User: A tryptophan sits in the helical site on this target, with hydrophobic residues to one side and acidic ones to the other. The protein is the RNA polymerase sigma24 factor from Actinomycetes, and its partner is a 65-residue minibinder.

Target: MRPFEDVVARHGSTVLRVCRAVVGPVDAEDAWSETFLSALRAYPGLPADANVEAWLVTIAHRRALDVGRANSRRAVPTDTVPDRPSGRDDPADRHPDLWAALASLPGKQRQAVAYHHIAGLPFAEIAVLLDNSPDAARRACADGLKKLRSIYRQETLR

Starting binder: MSEKAKEVLIKMLHEVYGKKKGLSLEETIKLFDEGLKEAEKQPNLSDIEKLEVAFKYAKKVIKSQ

Folding the sequences together gives this model.
Amino acid sequence: MRPFEDVVARHGSTVLRVCRAVVGPVDAEDAWSETFLSALRAYPGLPADANVEAWLVTIAHRRALDVGRANSRRAVPTDTVPDRPSGRDDPADRHPDLWAALASLPGKQRQAVAYHHIAGLPFAEIAVLLDNSPDAARRACADGLKKLRSIYRQETLR
Amino acid sequence: MSEKAKEVLIKMLHEVYGKKKGLSLEETIKLFDEGLKEAEKQPNLSDIEKLEVAFKYAKKVIKSQ
Repeated sequence: MRPFEDVVARHGSTVLRVCRAVVGPVDAEDAWSETFLSALRAYPGLPADANVEAWLVTIAHRRALDVGRANSRRAVPTDTVPDRPSGRDDPADRHPDLWAALASLPGKQRQAVAYHHIAGLPFAEIAVLLDNSPDAARRACADGLKKLRSIYRQETLR
Repeated sequence: MSEKAKEVLIKMLHEVYGKKKGLSLEETIKLFDEGLKEAEKQPNLSDIEKLEVAFKYAKKVIKSQ
């Protein structure tokens, strides 16, 4: 079993990117920190042959859902101001258009894209998280990517 | 386990929150240790629970800057 510090070093940035894609930039750090706090407590019980990254994404999935539920009780931030192609985006801007695009996806499509393309999970494992079949998880991911590519083609072409 | 877990949490705290606010690692450690002092005031916390309190304390302080 690897030391927990090595687990954080190896997987921390991937889990943060997954959290950001699933719950957005405002809540990502809270979901991420809750994920690793939960992981620290559960890590001694993890089987030696477990896929540690898939296990972390499982925790992150549940923490992100909890964060999303708590935040849906607040007034929704309306800071999704449409970016103008006048070069107004500051370098500190984390591409609000990307989060707006991700937020426009049905939740399972957004999750399937994040878990497969950011975290590298096979669709059989994603299906367990989404409570569907591997074929359904594959289709959700493909449909989500198709929608994202269409949005970026509109913004970056011409 | 506890000392290595503390080190991991301090590194996480610094990399994700402290650097964004211009804190040095040493400054982040001081905030975490303040959080540990707050956690020690609570009876019946496990070592992990104390580390969780310390992390959340320091995160709150850093984010309020």

How do they meet?

Advisor: The structures and the effects on binding are all computed, not measured. Binder helix 1 lies against the target's Trp32, Phe36 and their neighbours, while helix 3 runs along the target from Arg41 to Asp30. Each design is compared with the baseline, meaning the best binder so far.

User: Binder Leu9 rests against the target's Leu37 and Leu40. Suppose I claim that Leu9 to Ser gives a better predicted binder. Agree or disagree?

Advisor: Disagree; it is predicted to bind worse, and it has no reliable placement on the target. A small, polar serine probably cannot replace the hydrophobic surface of leucine. The starting design remains the baseline.

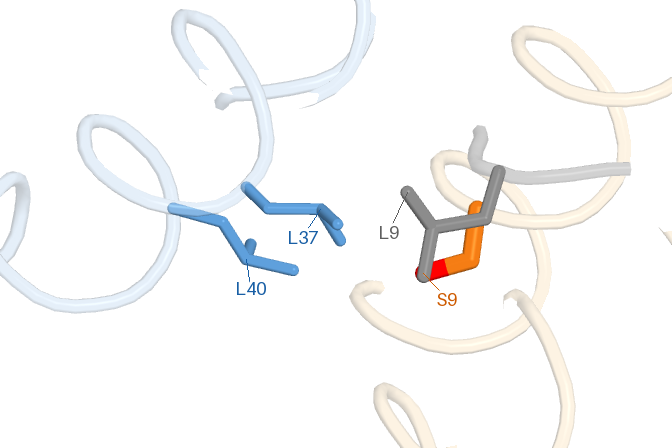
Leu9 to Ser near target Leu37 and Leu40, with the old side chain gray, the new one orange and target residues blue. Here and below, any dashes link polar atoms that lie close in one sampled model; only those that persist from model to model count as bonds in the text.

User: Binder Tyr17 lies against target Glu29 and hydrogen bonds to its backbone. What happens to affinity with Tyr17 to Arg?

Advisor: Predicted affinity falls, and the bound arrangement becomes uncertain. Arginine might seem suited to an acidic patch, but the tyrosine's rigid ring and well-placed hydrogen bond may matter more than charge. Tyr17 stays.

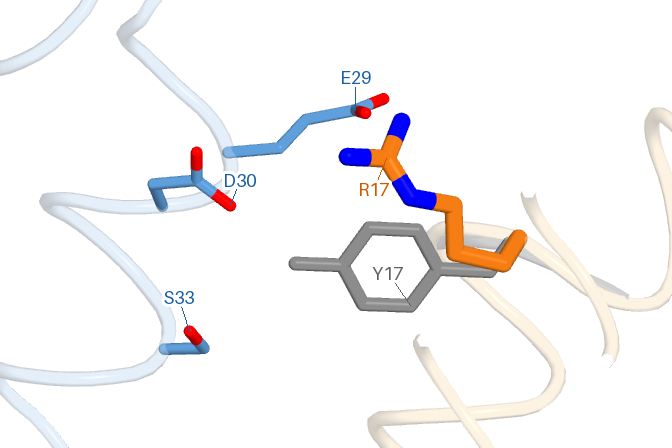
Tyr17 to Arg, overlaid on the earlier design's pose, beside target Glu29, Asp30 and Ser33.

User: What happens to binding with Tyr17 to Leu, Ile48 to Val and Glu52 to Met together? The tyrosine meets target Glu29, the isoleucine Leu40 and Arg41, and the glutamate Leu37.

Advisor: It likely goes down, and no dependable complex is predicted. Losing the tyrosine's hydrogen bond could contribute, but no single change can be blamed. None is kept.

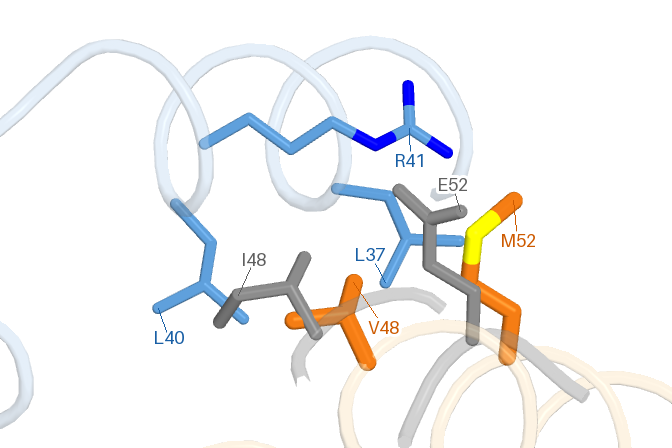
Glu52 to Met and Ile48 to Val, with target Leu37, Leu40 and Arg41.

User: Binder Lys56 forms a salt bridge with target Glu34. My claim is that Lys56 to Ser improves predicted binding. Do you agree?

Advisor: I disagree; it comes out about equal. Serine gives up the bridge and only grazes target Leu37, while binder Tyr17 gains contact with target Ser33. The lysine's bridge may be worth little, as is common for charge pairs exposed to water. The baseline stands.

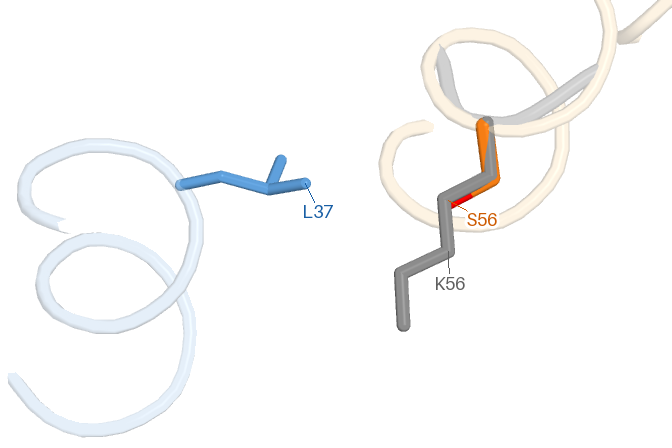
Lys56 to Ser near target Leu37, with the old binder overlaid on the new pose.

User: Binder Ile48 sits against target Leu40 and Arg41. What does Ile48 to Leu do to affinity?

Advisor: Computed affinity holds steady. Leucine keeps Leu40 but loses Arg41. Elsewhere, binder Leu9 and Glu52 leave target Leu37, and Tyr17 picks up target Ser33. This end of the interface seems to tolerate some rearrangement, but the change is not adopted.

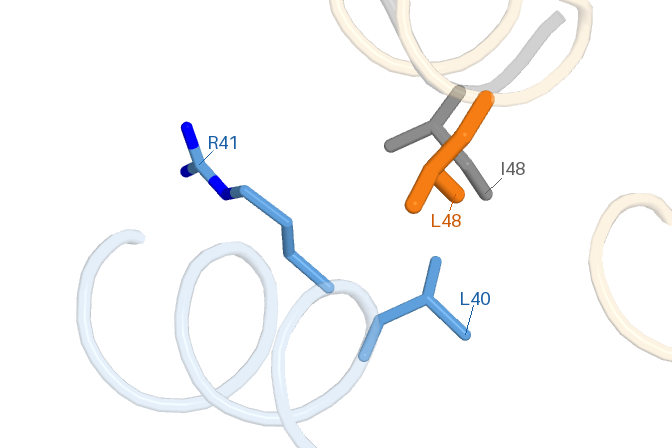
Ile48 to Leu beside target Leu40 and Arg41.

User: Near the end of helix 3, binder Lys63 makes a salt bridge with target Asp30. What happens to binding with Lys63 to Ser?

Advisor: It is expected to go down, with no clear docking position. Serine is short and uncharged, so the likely cost is a charge pair that secures this end of the helix. Lys63 is retained.

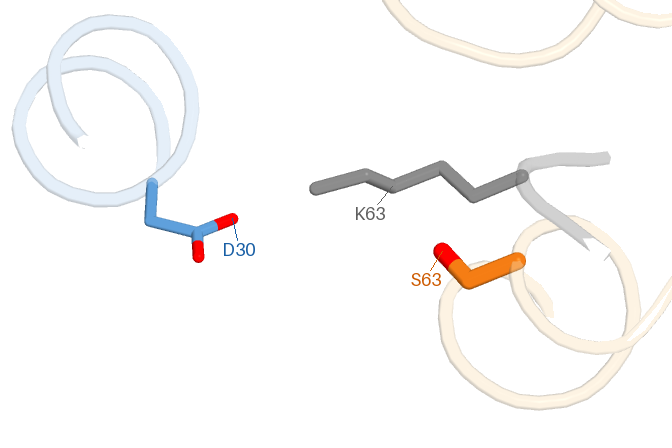
Lys63 to Ser with target Asp30.

User: Consider Ala5 to Leu, Tyr17 to His and Glu52 to Val, where the old residues touch target Leu40, Glu29 and Leu37 respectively. Agree or disagree that this is a better predicted binder?

Advisor: Disagree; the prediction is about level. On the target, the leucine reaches Phe4 and Leu40, the histidine touches Glu29 and hydrogen bonds to Ser33, and the valine meets Leu37 and Arg41. Binder Leu9 loses target Leu37. As a ring that can hydrogen bond, histidine may stand in for tyrosine, though gains and losses could also be cancelling. The baseline is unchanged.

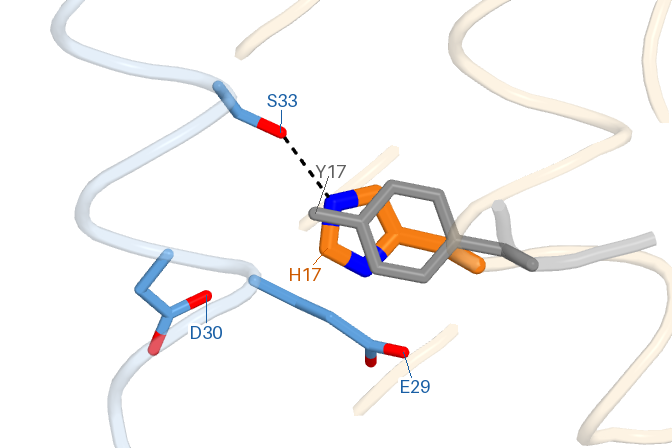
Tyr17 to His among target Glu29, Asp30 and Ser33.

User: What happens to affinity when Glu52 to Leu is introduced alone, replacing the glutamate that lies against target Leu37?

Advisor: Modelled affinity falls, and the binder cannot be placed with confidence. The contacts do not explain this, since leucine should suit a hydrophobic neighbour and valine is tolerated in the previous combination. Glu52 stays.

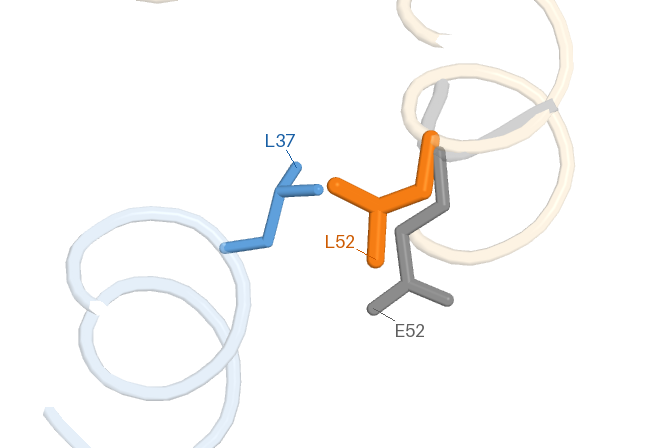
Glu52 to Leu, superimposed on the earlier design's pose, near target Leu37.

User: Binder Ala5 touches target Leu40. How does binding respond to Ala5 to Ile?

Advisor: It likely stays put. Isoleucine is modelled against the same Leu40, while binder Leu9 loses touch with target Leu37. Extra bulk here appears to bring no net benefit, so the baseline keeps alanine.

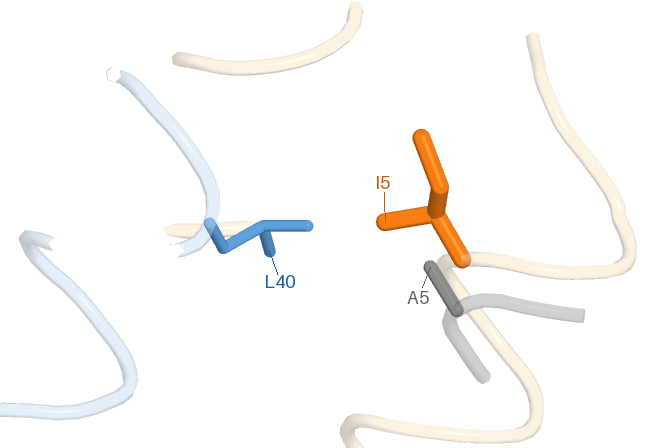
Ala5 to Ile beside target Leu40.

User: Lys56 to Arg replaces the binder lysine that pairs with target Glu34. I claim it beats the baseline in predicted binding. Agree or disagree?

Advisor: Agree, it is predicted to bind better. Arginine keeps the Glu34 bridge and also lies against target Leu37, while binder Tyr17 gains target Ser33. That tyrosine contact also appears with serine at 56, without benefit, so the likelier cause is arginine's ability to span both the acid and the leucine. This becomes the baseline.

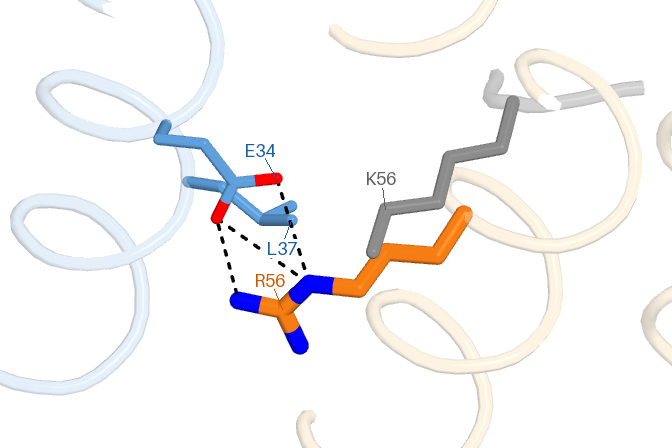
Lys56 to Arg with target Glu34 and Leu37.

User: In this baseline, binder Lys59 also forms a salt bridge with target Glu34. What happens to affinity with Lys59 to Arg?

Advisor: Predicted affinity rises sharply. Arginine holds Glu34 and adds a hydrogen bond to target Ser33, and binder Met12 gains contact with target Val8. The broad guanidinium group has several hydrogen bond donors, which probably lets it engage the adjacent serine and glutamate together. The baseline now carries both Arg56 and Arg59.

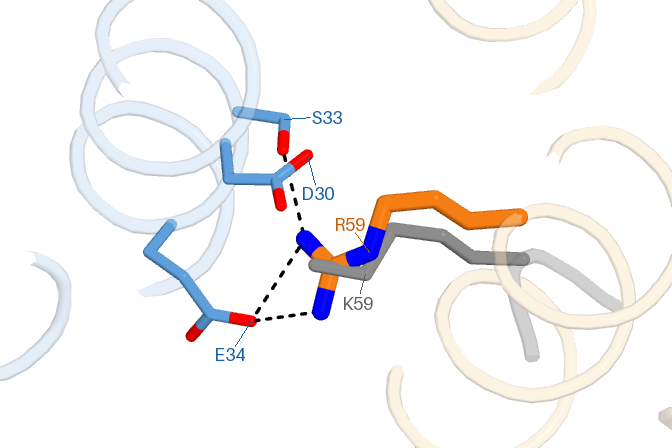
Lys59 to Arg near target Asp30, Ser33 and Glu34.

User: Binder Met12 nestles among target Val8, Trp32 and Phe36. What happens to binding in the Met12 to Val design?

Advisor: It is predicted to go down. Valine retains only Trp32, apparently because its short, branched side chain cannot stretch across this hydrophobic patch. Met12 stays.

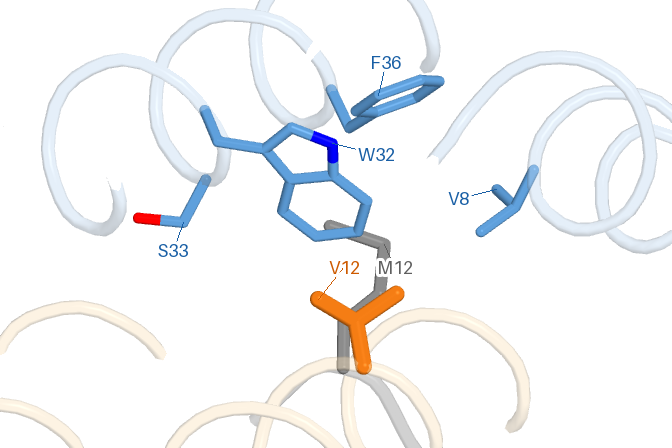
Met12 to Val with target Val8, Trp32, Ser33 and Phe36.

User: Binder Ile48 contacts target Leu40 and Arg41, and binder Glu49 and Glu52 both now form salt bridges with that arginine. Would you agree that Ile48 to Leu, Glu49 to Lys and Glu52 to Thr together improve predicted binding?

Advisor: No; the design is predicted to bind far worse. Leucine preserves the contacts at 48, but the lysine only brushes target Arg41, and the threonine only skims Arg41 and Leu37. Binder Arg56 also loses Leu37. Removing the acidic partners of Arg41 while adding a positive charge nearby is a plausible cause, although these changes are not separated. All are dropped.

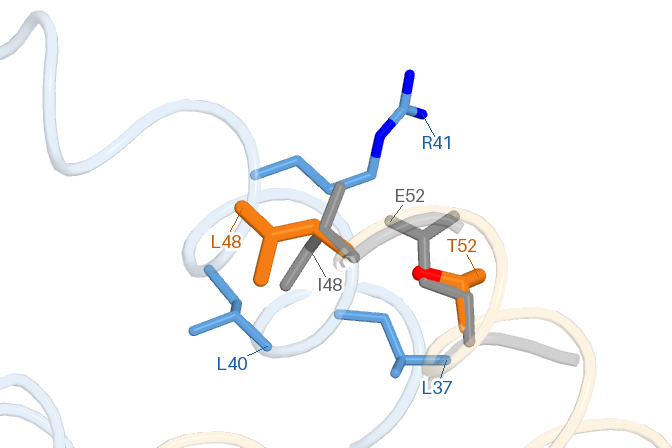
Ile48 to Leu and Glu52 to Thr beside target Leu37, Leu40 and Arg41.

User: What happens to affinity with Phe55 to Tyr, Arg56 to Lys and Arg59 to Lys? The phenylalanine covers target Ser33 and Leu37. Both arginines pair with target Glu34, the first also touching Leu37 and the second Ser33.

Advisor: Computed affinity falls steeply. The tyrosine hydrogen bonds to target Ser33 and keeps Leu37. Binder Lys56 is left with a faint Leu37 contact, while Lys59 bridges target Asp30 and Glu34. Binder Glu52 gains Leu37, but Tyr17 loses hydrogen bonds to target Ser33 and the Asp30 backbone. Undoing two favorable changes probably accounts for much of the loss. The baseline keeps Phe55 and its arginines.

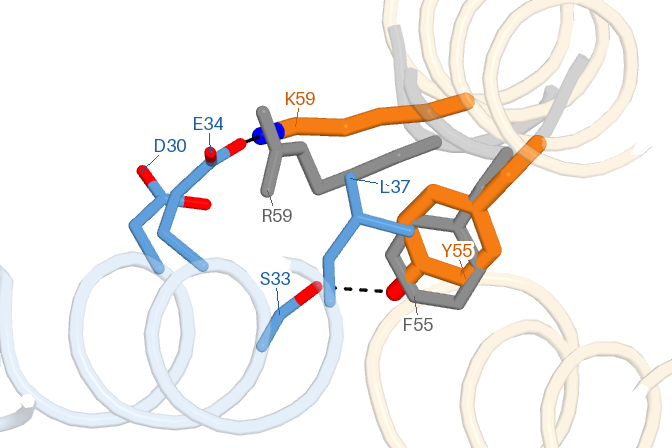
Arg59 to Lys and Phe55 to Tyr with target Asp30, Ser33, Glu34 and Leu37.

User: How does binding fare with Val8 to Tyr, Met12 to Leu and Arg59 to Leu in the binder? The valine touches target Phe4 and Glu5, the methionine the Trp32 patch, and the arginine Ser33 and Glu34.

Advisor: It likely goes down a long way, and the prediction offers no trustworthy bound structure. Leucine cannot make the polar contacts of Arg59, and the helix 1 changes may fit poorly too, but their shares are unknown. None carries forward.

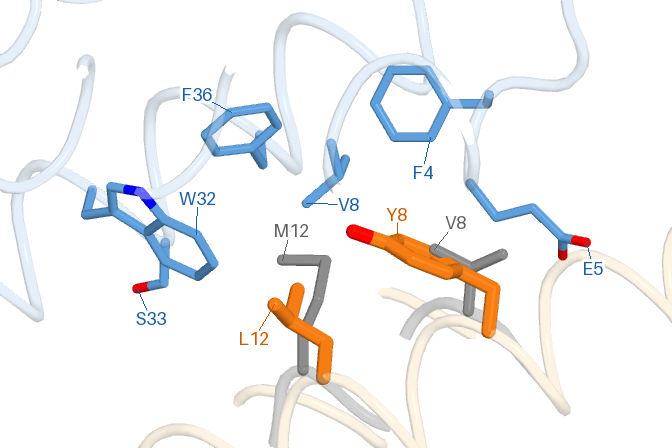
Binder Val8 to Tyr and Met12 to Leu, facing target Phe4, Glu5, Val8, Trp32 and Phe36.

User: Binder Val8 meets target Phe4 and Glu5, Val16 meets Glu29 and Trp32, and Ile48 meets Leu40 and Arg41. I claim that Val8 to Ala, Val16 to Gly and Ile48 to Thr make a better predicted binder. Agree or disagree?

Advisor: Agree, modelled binding is better. Alanine sits against target Glu5 and Val8, glycine hardly reaches Glu29 and Trp32, and threonine keeps Leu40 and Arg41. Binder Met12 gains target Ser33, and binder Leu51 takes up target Leu40 as Ala5 and Leu9 leave it. Binder Glu49 loses its bridge to Arg41. Smaller side chains may let the helices settle differently, but no one change can take the credit. All three enter the baseline.

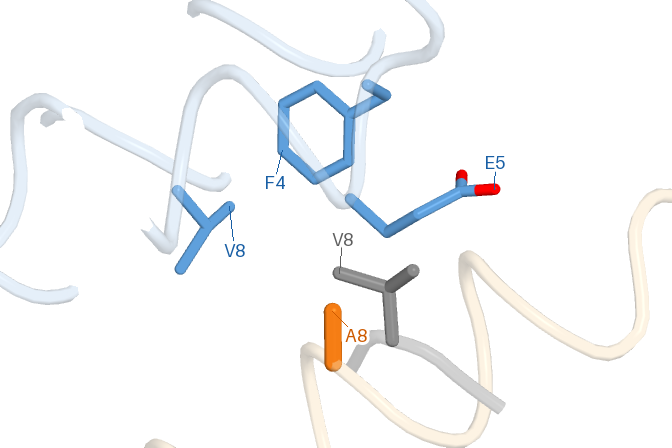
Binder Val8 to Ala near target Phe4, Glu5 and Val8.

User: Binder Phe55 still covers target Ser33 and Leu37. What does Phe55 to Tyr alone do to affinity?

Advisor: Predicted affinity holds steady. Tyrosine keeps both contacts and adds a hydrogen bond to Ser33, but binder Met12, Tyr17 and Arg59 each lose an interaction with that serine, so the new bond looks like a trade. This also suggests that the lysines drive the earlier loss in the design containing Tyr55. Phe55 remains.

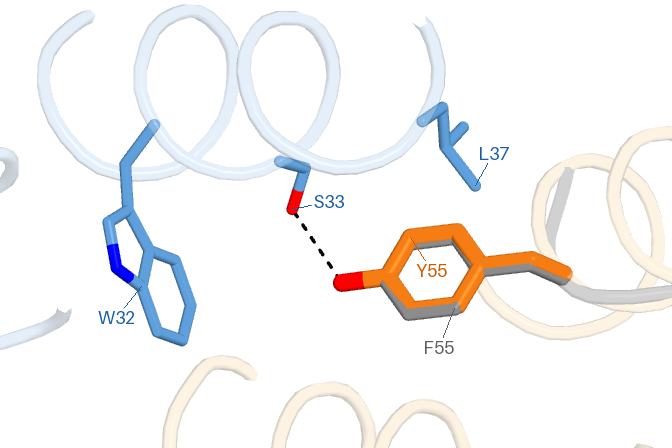
Phe55 to Tyr beside target Trp32, Ser33 and Leu37.

User: Binder Met12 now touches target Val8, Trp32, Ser33 and Phe36. What happens to binding with Met12 to Trp?

Advisor: It is expected to drop greatly. Tryptophan reaches target Phe4 and keeps Val8, Trp32 and Phe36, but not Ser33. Binder Ala8 loses target Val8, and binder Leu51 loses target Leu40. The bulky ring may prop the surfaces apart, whereas valine seems too short to span the patch. Met12 is kept.

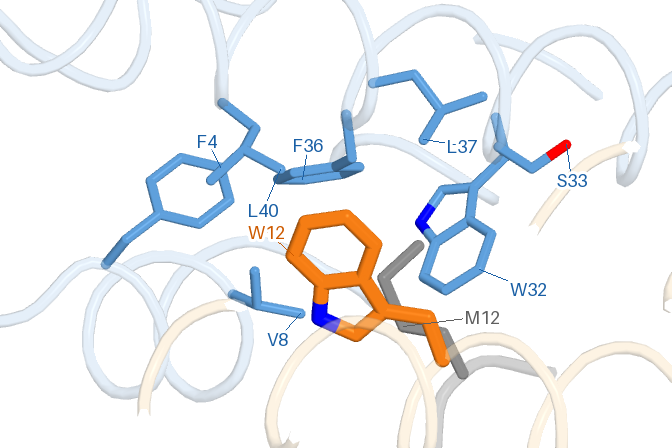
Met12 to Trp among target residues including Phe4, Val8, Trp32 and Phe36.

User: Binder Lys20 pairs with target Glu29 but also lies near the positive target Arg20. Agree or disagree that Lys20 to Gly improves predicted binding?

Advisor: Disagree; it is computed to be about equal. Glycine makes no lasting contact with the target, and binder Ala8 loses target Val8. Removing an attraction and a repulsion together may roughly cancel. The baseline keeps Lys20.

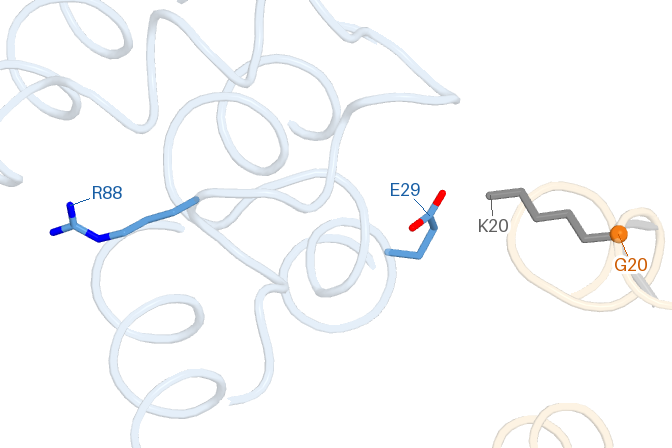
Lys20 to Gly with target Glu29 and Arg88.

User: Which design is best overall?

Advisor: It is the one carrying Val8 to Ala, Val16 to Gly, Ile48 to Thr, Lys56 to Arg and Lys59 to Arg. It is predicted to bind far better than the starting design, and its interface is modelled with confidence.

Its sequence: MSEKAKEALIKMLHEGYGKKKGLSLEETIKLFDEGLKEAEKQPNLSDTEKLEVAFRYARKVIKSQ

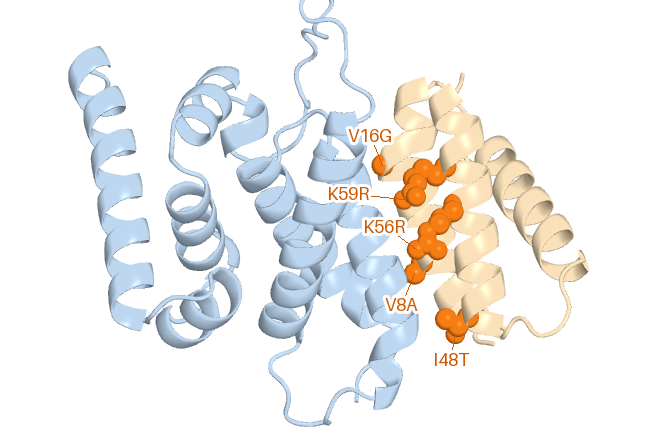
The whole final complex, with the target pale blue, the binder pale orange and side chains that differ from the start as orange spheres.

User: What does this target want from a binder?

Advisor: Along the acidic stretch, the predictions favor binder arginines at 56 and 59, which share target Glu34 while reaching Leu37 and Ser33, and Lys63 opposite target Asp30. At the other end of helix 3 the charges reverse, with binder Glu52 facing target Arg41. Between them, an aromatic ring at 55 covers target Ser33 and Leu37.

On helix 1, they favor a flexible, medium-sized Met12 against target Trp32 and Phe36, and a hydrogen-bonding ring such as Tyr17 near target Glu29, Asp30 and Ser33. Smaller residues at binder positions 8, 16 and 48 are favored as a set, while positions 5 and 20 appear tolerant.

The changes to avoid, as predicted, are a much shorter or bulkier residue at 12, serine at 9 or 63, arginine at 17, leucine at 52, and stripping away the acidic residues that face target Arg41.